Design review of a minibinder against a CENP-V/GFA domain-containing protein

An arginine at the very end of the target chain is the most distinctive residue of this site, offering both a positive charge and backbone groups for hydrogen bonding. Beside it lies a largely nonpolar helical surface with charged edges. The target is a CENP-V/GFA domain-containing protein from unclassified Betaproteobacteria, and the binder is a three-helix minibinder of 65 residues.

Target sequence: MAETRATCKRCQATMTLQSVDPVCGQHGVLKVTLLQLPALVCPNMHMRFAVPDFPALLLERLAGEDMTKVPAGEKRGLLFKHYHCGACGSKLGSGEAREDTFDFDIALKDLSPFRVELTLPLYQCPACGKEQIRSLPELRKLVAPAMAHAFEAAGLHPR

Starting binder sequence: MSSVSSEDRKSIRALVELFFYNVEPDEYDSAFEKLIKFVKKYFSPEEVELAKRFIEEYIRRRRRR

Predicted structure:
């Protein structure tokens, strides 16, 4: 149930549904960019989510589905934790990471489609050459704070 | 000894704030269930318990005068 009109609580002007980009946030090594995000916007550029549970819906989609599509290693060990290549199991070293961006088209109920870009550090396996994030569970934990940063920086507010 | 790092605590706090964004008091139970289901799927039992405490703290702040 996406709202298409609302009254802005800050300035009392009518808000209408518009496409907003870019909405950017970062936490640690994870950067999140939202492109063409549907949001309610007033003439004074105050913004609100068009769907009240949008943050939770997007978080579940990104952390639960889209991030599993990123090539990933595995963190192993009891006393001395190390990262291993997801393809061959060789240790991933401490070499320089290369940033890369993964794009996802997002279709949530009653909203126009929009794009999310995740920018992540990839490490190359010295044995087989596969490029991957070092740990999906570790990077997944950064999505919420990165999204929260993005929403705050954009001025997206509750009702 | 706690296995939850400072960075992981920040991540869990952000989860609570995102799941309770725009949530009215009559929807707190539903939001609680959704968040705990999500945290149980991807986080440790210690992180689940921490999420419960952060939810209680968040609700208390919203009810203060």
């Amino acid at each position: 149930m996406a709202e298409t009109r609302a009254t802005c609580k800050r300035c009392q002007a009518t808000m209408t549904l518009q496409s907003v980009d870019p909405v950017c946030g970062q936490h640690g090594v994870l950067k999140v960019t939202l492109l063409q995000l549907p949001a309610l916007v007033c003439p004074n550029m105050h913004m609100r989510f068009a769907v009240p549970d949008f943050p939770a819906l997007l978080l579940e989609r990104l952390a639960g589905e889209d991030m599993t599509k990123v090539p990933a290693g595995e963190k192993r060990g009891l006393l001395f934790k190390h990262y291993h290549c997801g393809a061959c199991g060789s240790k991933l070293g401490s070499g320089e990471a290369r940033e890369d961006t993964f794009d996802f088209d997002i279709a949530l109920k009653d909203l126009s489609p929009f794009r999310v870009e995740l920018t992540l550090p990839l490490y190359q396996c010295p044995a087989c050459g596969k490029e991957q994030i070092r740990s999906l569970p570790e990077l997944r934990k950064l999505v919420a704070p990165a999204m929260a940063h993005a929403f705050e920086a954009a001025g997206l507010h509750p009702r | 000894m706690s296995s939850v790092s400072s960075e992981d605590r920040k991540s869990i706090r952000a989860l609570v704030e995102l799941f309770f964004y725009n949530v009215e008091p009559d929807e707190y139970d539903s939001a609680f269930e959704k968040l705990i289901k999500f945290v149980k799927k991807y986080f440790s039992p210690e992180e689940v318990e921490l999420a419960k405490r952060f939810i209680e703290e968040y609700i208390r702040r919203r009810r203060r005068r």

All structures and outcomes here are computed, with each verdict resting on a modelled interface and none on an experiment. Each step changes the parent sequence, meaning the best binder so far, and is judged against it.

Step 1. Changing phenylalanine 19 to asparagine and phenylalanine 43 to tryptophan is predicted to be damaging. In the binder's first helix, Phe19 rests on target Ala56 and Leu59, whereas the smaller, polar asparagine reaches only Ala56. Binder Trp43 keeps its loop's contact with target Lys141, but binder Phe38 loses target Ala63. Reduced nonpolar cover is a plausible cause, and the parent sequence stands.

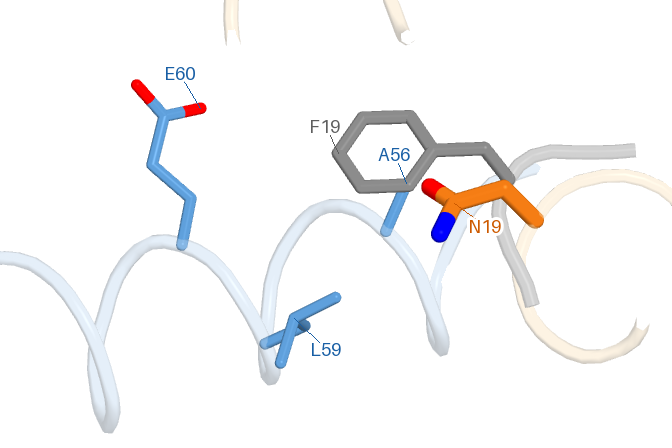
Phenylalanine 19 to asparagine, with the old side chain gray, the new one orange, and target Ala56, Leu59 and Glu60 blue. These views use one predicted model apiece and draw its polar contacts as dashes; the discussion ignores those that don't recur across predictions.

Step 2. Leucine 18 to phenylalanine, with phenylalanine 54 to valine, is computed to be strongly unfavorable. Binder Leu18, in the first helix, sits in a pocket formed by target Pro55, Ala144, Met147, Ala148 and Phe151, while binder Phe54, in the third, has no lasting target contact. The variant cannot be placed reliably and is dropped. The ring may be too bulky for the pocket, or the valine may weaken the binder's own fold.

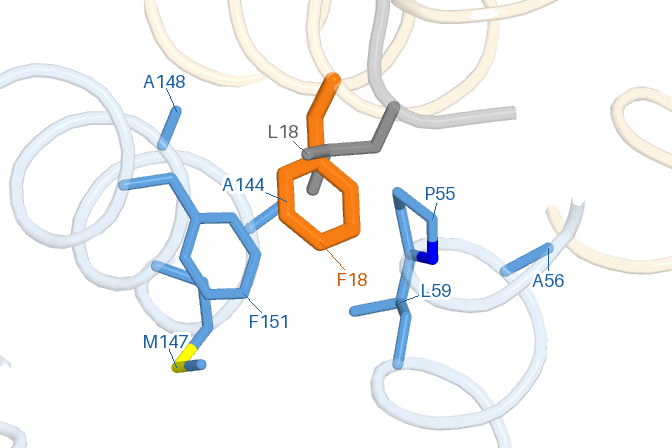
Leucine 18 to phenylalanine, among target Pro55, Ala144, Met147, Ala148 and Phe151.

Step 3. Tyrosine 42 to leucine and glutamate 47 to histidine are together predicted to be damaging. Binder Leu42 still lies against target Arg140, as the tyrosine does, but the third helix loses the salt bridge from Glu47 to target Lys141. Histidine is mostly uncharged, which probably makes it a poor partner for lysine. A new bridge from binder Lys34 to target Asp53 does not rescue the pair.

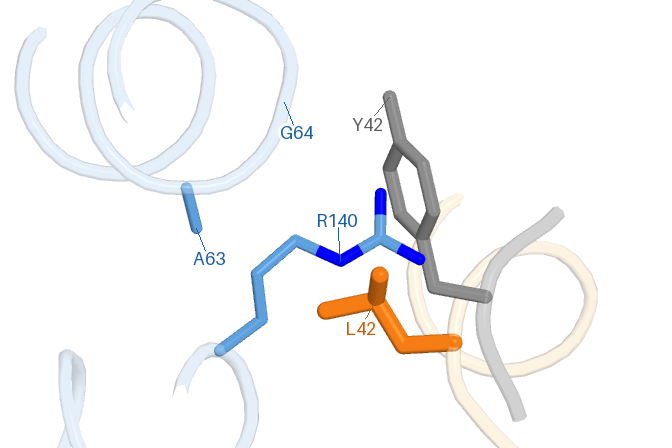
Tyrosine 42 to leucine, beside target Ala63, Gly64 and Arg140.

Step 4. Tyrosine 21 to phenylalanine, with asparagine 22 to leucine, is predicted to be severely damaging. In the loop after the binder's first helix, Tyr21 touches target Phe49, His157 and Pro158 and hydrogen bonds to the Leu156 backbone. Binder Asn22 meets target Pro158 and bonds to the Arg159 backbone. Stripping both side chains of their polar groups may be the problem, but no dependable complex is available to show it. Neither change is kept.

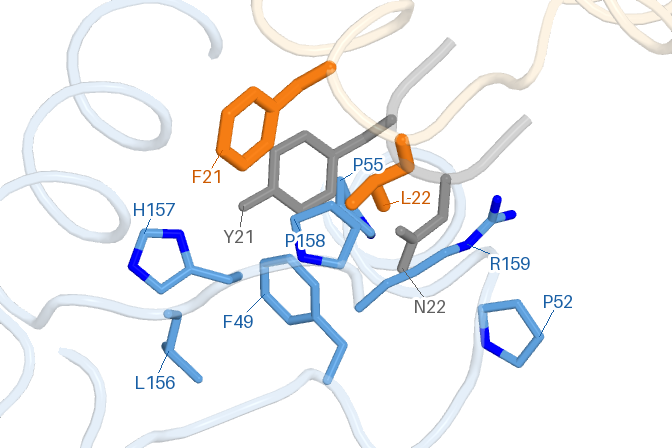
Tyrosine 21 to phenylalanine and asparagine 22 to leucine, near target Phe49 and Leu156 through Arg159.

Step 5. Changing aspartate 8 to glutamate and tyrosine 21 to tryptophan is computed to be favorable. Binder Glu8 preserves the salt bridge to target Lys141. Binder Trp21 gives up the tyrosine's bond to target Leu156 and its contact with His157, but keeps Phe49 and Pro158 and adds Pro55 and Phe151. The broader ring appears to cover this nonpolar patch better, though its effect is not isolated. Both changes enter the parent sequence.

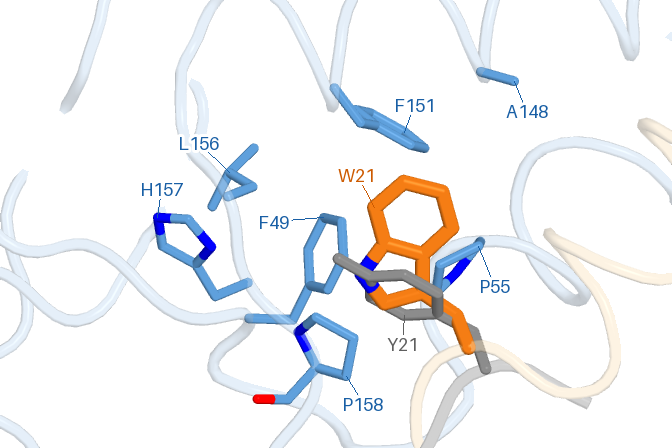
Tyrosine 21 to tryptophan, with target Phe49, Pro55, Phe151 and Pro158.

Step 6. Leucine 18 to asparagine, with glutamate 24 to tryptophan, is computed to be highly unfavorable and is discarded. Binder Glu24 only grazes target Arg159 in the parent sequence, whereas binder Leu18 fills the pocket. The variant has no trustworthy placement, but the cost of burying a polar amide among nonpolar side chains seems the likelier explanation.

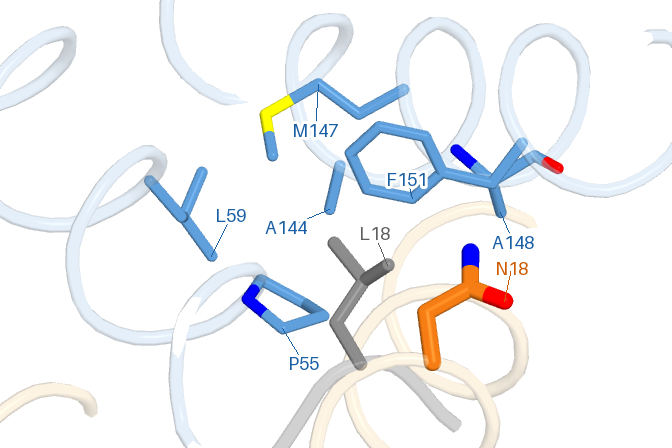
Leucine 18 to asparagine, overlaid on the earlier design's pose among target Pro55, Leu59, Met147 and Phe151.

Step 7. Glutamate 8 to tyrosine and leucine 18 to glutamate are predicted to be very damaging, so the parent sequence stays. Again the binder finds no reliable position. The first change removes a charge that pairs with target Lys141, and the second would bury a carboxylate near target Met147 and Phe151. Either could hurt, though buried charge is usually especially costly.

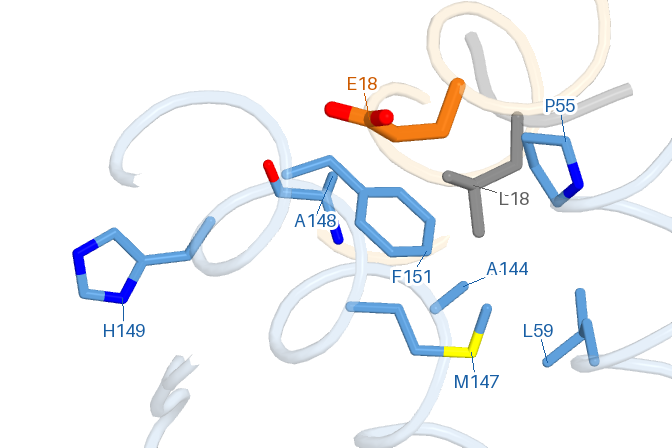
Leucine 18 to glutamate, overlaid on the earlier design's pose among target Pro55, Met147, Ala148 and Phe151.

Step 8. Glutamate 17 to histidine, with lysine 34 to arginine, is predicted to be advantageous. Binder Glu17 hardly reaches target Ala148, while histidine hydrogen bonds to target Glu152. In the binder's second helix, Lys34 pairs with target Asp53 alone, but arginine lies against both Asp53 and Glu60 and forms salt bridges with them. Its broad charged group seems suited to spanning these acids. Either change may contribute, and both are carried forward.

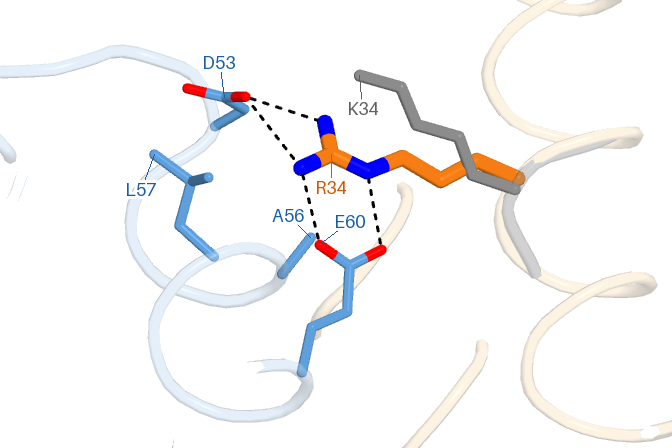
Lysine 34 to arginine, facing target Asp53, Ala56, Leu57 and Glu60.

Step 9. Changing glutamate 8 to aspartate and lysine 10 to glutamate is predicted to be tolerated, without gain. Either acid at binder position 8 pairs with target Lys141. Binder Glu10 settles against target His27, which the lysine only brushes, while binder Glu7 loses its hydrogen bond to that histidine. These shifts may cancel, and the parent sequence is unchanged.

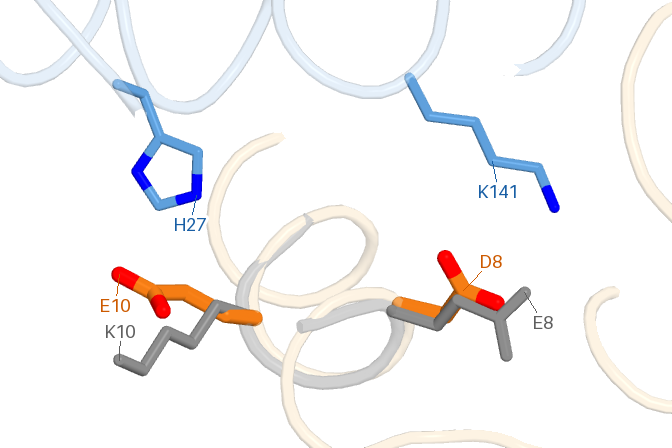
Glutamate 8 to aspartate and lysine 10 to glutamate, with target His27 and Lys141.

Step 10. Leucine 15 to isoleucine, with asparagine 22 to glutamate, is computed to be neutral. Binder Ile15 keeps target Leu59 but loses Ala144. Binder Asn22, by now touching target Pro52 and bonded to its backbone, gives way to a glutamate that pairs with target Arg48 and Arg159. Binder His17 and Leu18 also gain target Pro158 and Leu59, respectively. The new contacts bring no net benefit, and the pair is not adopted.

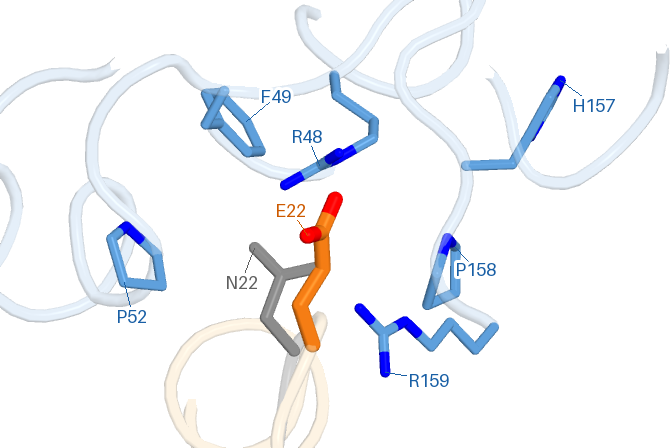
Asparagine 22 to glutamate, near target Arg48, Pro52 and Arg159.

Step 11. Phenylalanine 43 to glutamine and glutamate 47 to glutamine are computed to be unfavorable and are set aside. In the parent sequence, the ring leans on target Lys141 and the acid pairs with its charge, but each glutamine scarcely reaches it. Binder Leu15 also loses target Leu59. The lysine seems to prefer nonpolar cover and a true counter-charge to neutral amides.

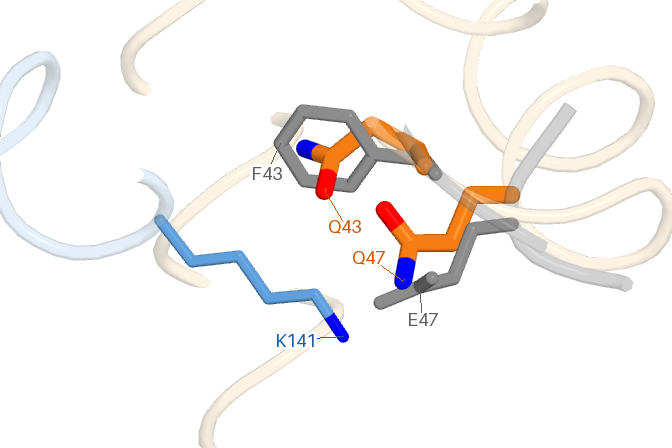
Phenylalanine 43 to glutamine and glutamate 47 to glutamine, around target Lys141.

Step 12. Leucine 18 to threonine, with asparagine 22 to tryptophan, is predicted to be severely damaging. No credible complex emerges, and both changes are dropped. Threonine is probably too short and polar for the pocket that binder Leu18 fills, while tryptophan may crowd the spot where binder Asn22 bonds to target Pro52.

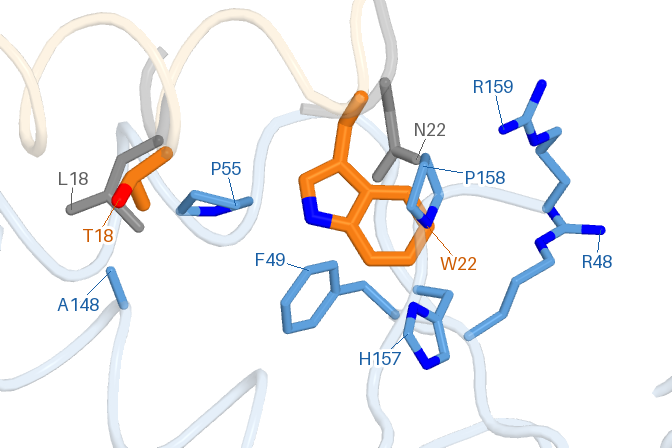
Leucine 18 to threonine and asparagine 22 to tryptophan, with target Phe49, Pro55, Ala148 and Arg159.

Step 13. Changing leucine 15 to phenylalanine and glutamate 27 to valine is computed to be unfavorable. Binder Phe15 keeps target Leu59 and Ala144 and adds Ala63, but binder Phe38 loses Leu59 and binder Tyr42 loses Ala63. Binder position 27 has no stable target contact either way. The larger ring may displace the second helix's aromatics, outweighing contacts gained by binder Leu18 and Trp21. The parent sequence stands.

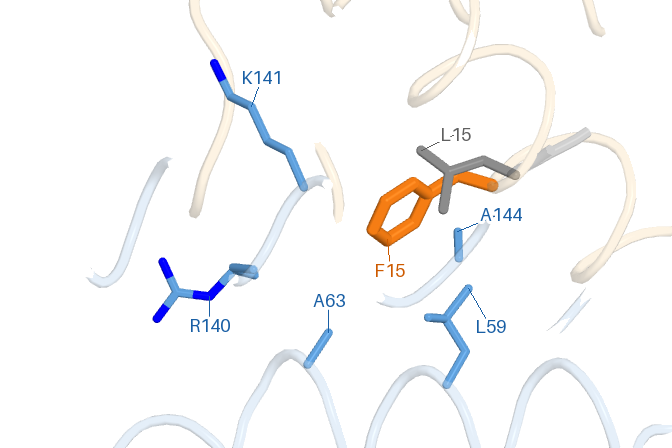
Leucine 15 to phenylalanine, against target Leu59, Ala63 and Ala144.

Step 14. Alanine 14 to aspartate, with arginine 34 to serine, is computed to be strongly unfavorable and is rejected. Binder Ala14 fits against target Ala144 and Pro145, while aspartate retains only Pro145. Serine forfeits the salt bridges to target Asp53 and Glu60. Binder Glu7 also loses its bond to target His27, and binder Ser11 its packing against target Lys141. A charge in a tight nonpolar spot and the missing bridges may both contribute.

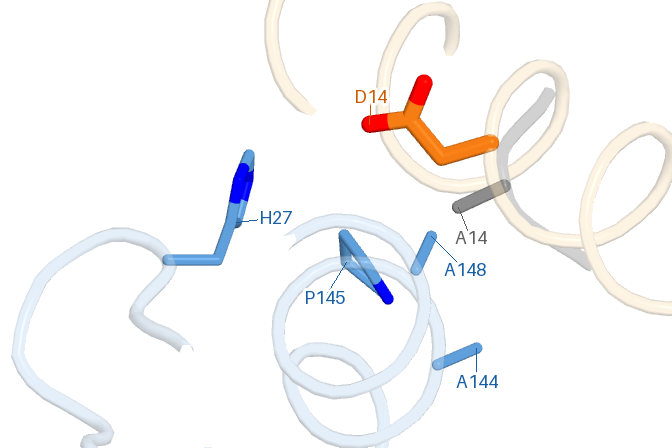
Alanine 14 to aspartate, beside target His27, Ala144, Pro145 and Ala148.

Step 15. Histidine 17 to valine and glutamate 27 to proline are predicted to be tolerated, but no better than the parent sequence, which stays. Binder Val17 loses the bond to target Glu152 and only skims Pro158, and binder position 27 remains without a steady partner. Possibly in compensation, target Arg159 gains a backbone hydrogen bond with binder Trp21, a salt bridge with binder Glu24 and contact with binder Arg62.

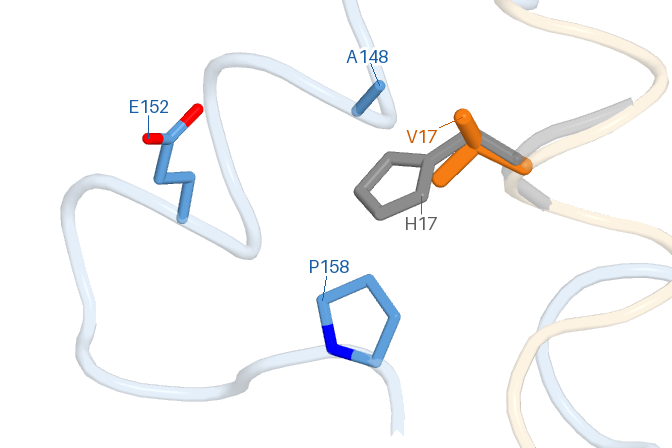
Histidine 17 to valine, near target Ala148, Glu152 and Pro158.

Step 16. Histidine 17 to leucine and valine 23 to alanine are predicted to be advantageous, and both join the parent sequence. Binder Leu17 trades the bond to target Glu152 for packing against Pro158. Binder Ala23 bonds through its backbone to target Arg159, where the valine has no steady contact. The Arg159 contacts of step 15 return too, but since they bring no net gain there, leucine's longer reach or the new backbone bond probably makes the difference.

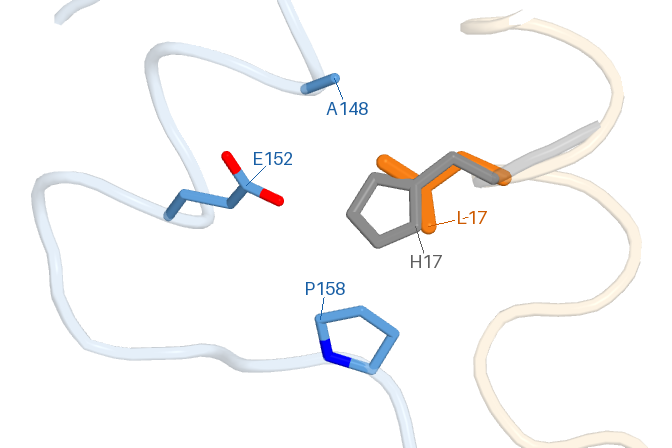
Histidine 17 to leucine, near target Ala148, Glu152 and Pro158.

Step 17. Glutamate 8 to aspartate, with asparagine 22 to glutamate, is computed to be neutral and is not retained. Binder Asp8 again holds the bridge to target Lys141. Binder Glu22 leaves target Pro52 for contact with Phe49 and a backbone bond to Arg159. Binder Arg62 no longer sits close to that arginine's like charge, yet no benefit follows, which the contacts do not explain.

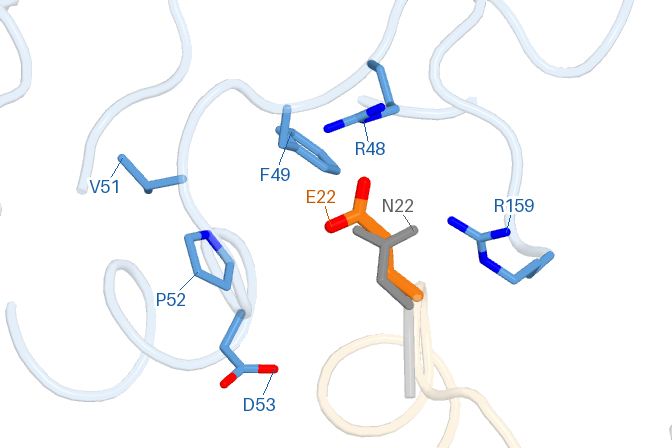
Asparagine 22 to glutamate, with target Arg48, Phe49, Pro52 and Arg159.

Step 18. Changing serine 3 to glycine and phenylalanine 54 to tyrosine is predicted to be tolerated, leaving the parent sequence as it is. Neither binder position, one near the amino terminus and one in the third helix, engages the target steadily before or after, which fits the lack of effect.

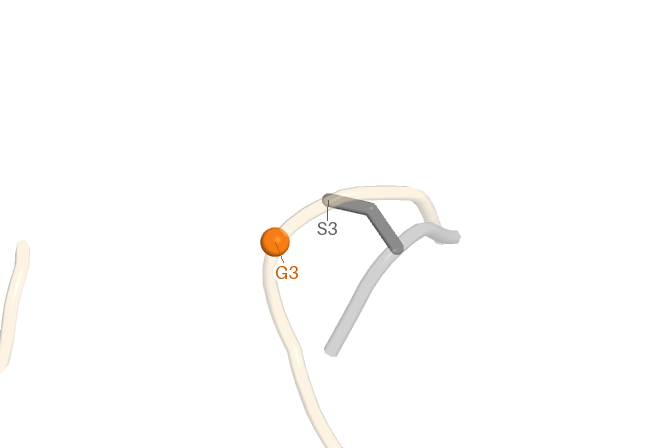
Serine 3 to glycine, with no target residue near enough to draw.

The best design comes from step 16 and is predicted to be far better than the start. It carries aspartate 8 to glutamate, glutamate 17 to leucine, tyrosine 21 to tryptophan, valine 23 to alanine and lysine 34 to arginine.

Final binder sequence: MSSVSSEERKSIRALVLLFFWNAEPDEYDSAFERLIKFVKKYFSPEEVELAKRFIEEYIRRRRRR

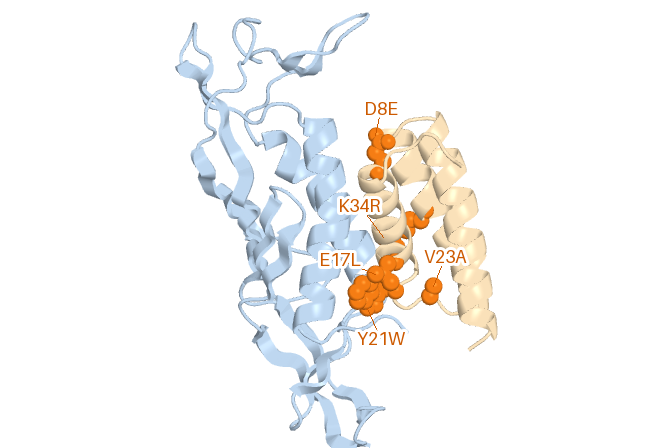
The final complex, with the target pale blue, the binder pale orange and the side chains that differ from the start as orange spheres.

The predictions favor a closely fitted nonpolar centre, with binder Leu18 in the pocket around target Met147 and Phe151, flanked by a small residue at 14, an aliphatic one at 15 and phenylalanine at 19. Toward the target's tail, they favor binder Trp21, Leu17 against target Pro158, and a loop with asparagine or glutamate at 22 and alanine at 23 whose backbone bonds to target Arg159. At the edges, they favor binder Arg34 across target Asp53 and Glu60, and acids at binder positions 8 and 47, with Phe43, around target Lys141.

Because the changes come in pairs, individual preferences remain inferences. The most consistent warning is against replacing binder Leu18, since every variant that does so is computed to be far worse. The predictions also argue against charge at binder position 14, extra bulk at 15, small polar residues at 19 or 34, wholly nonpolar side chains at both 21 and 22, and losing the acid at 47.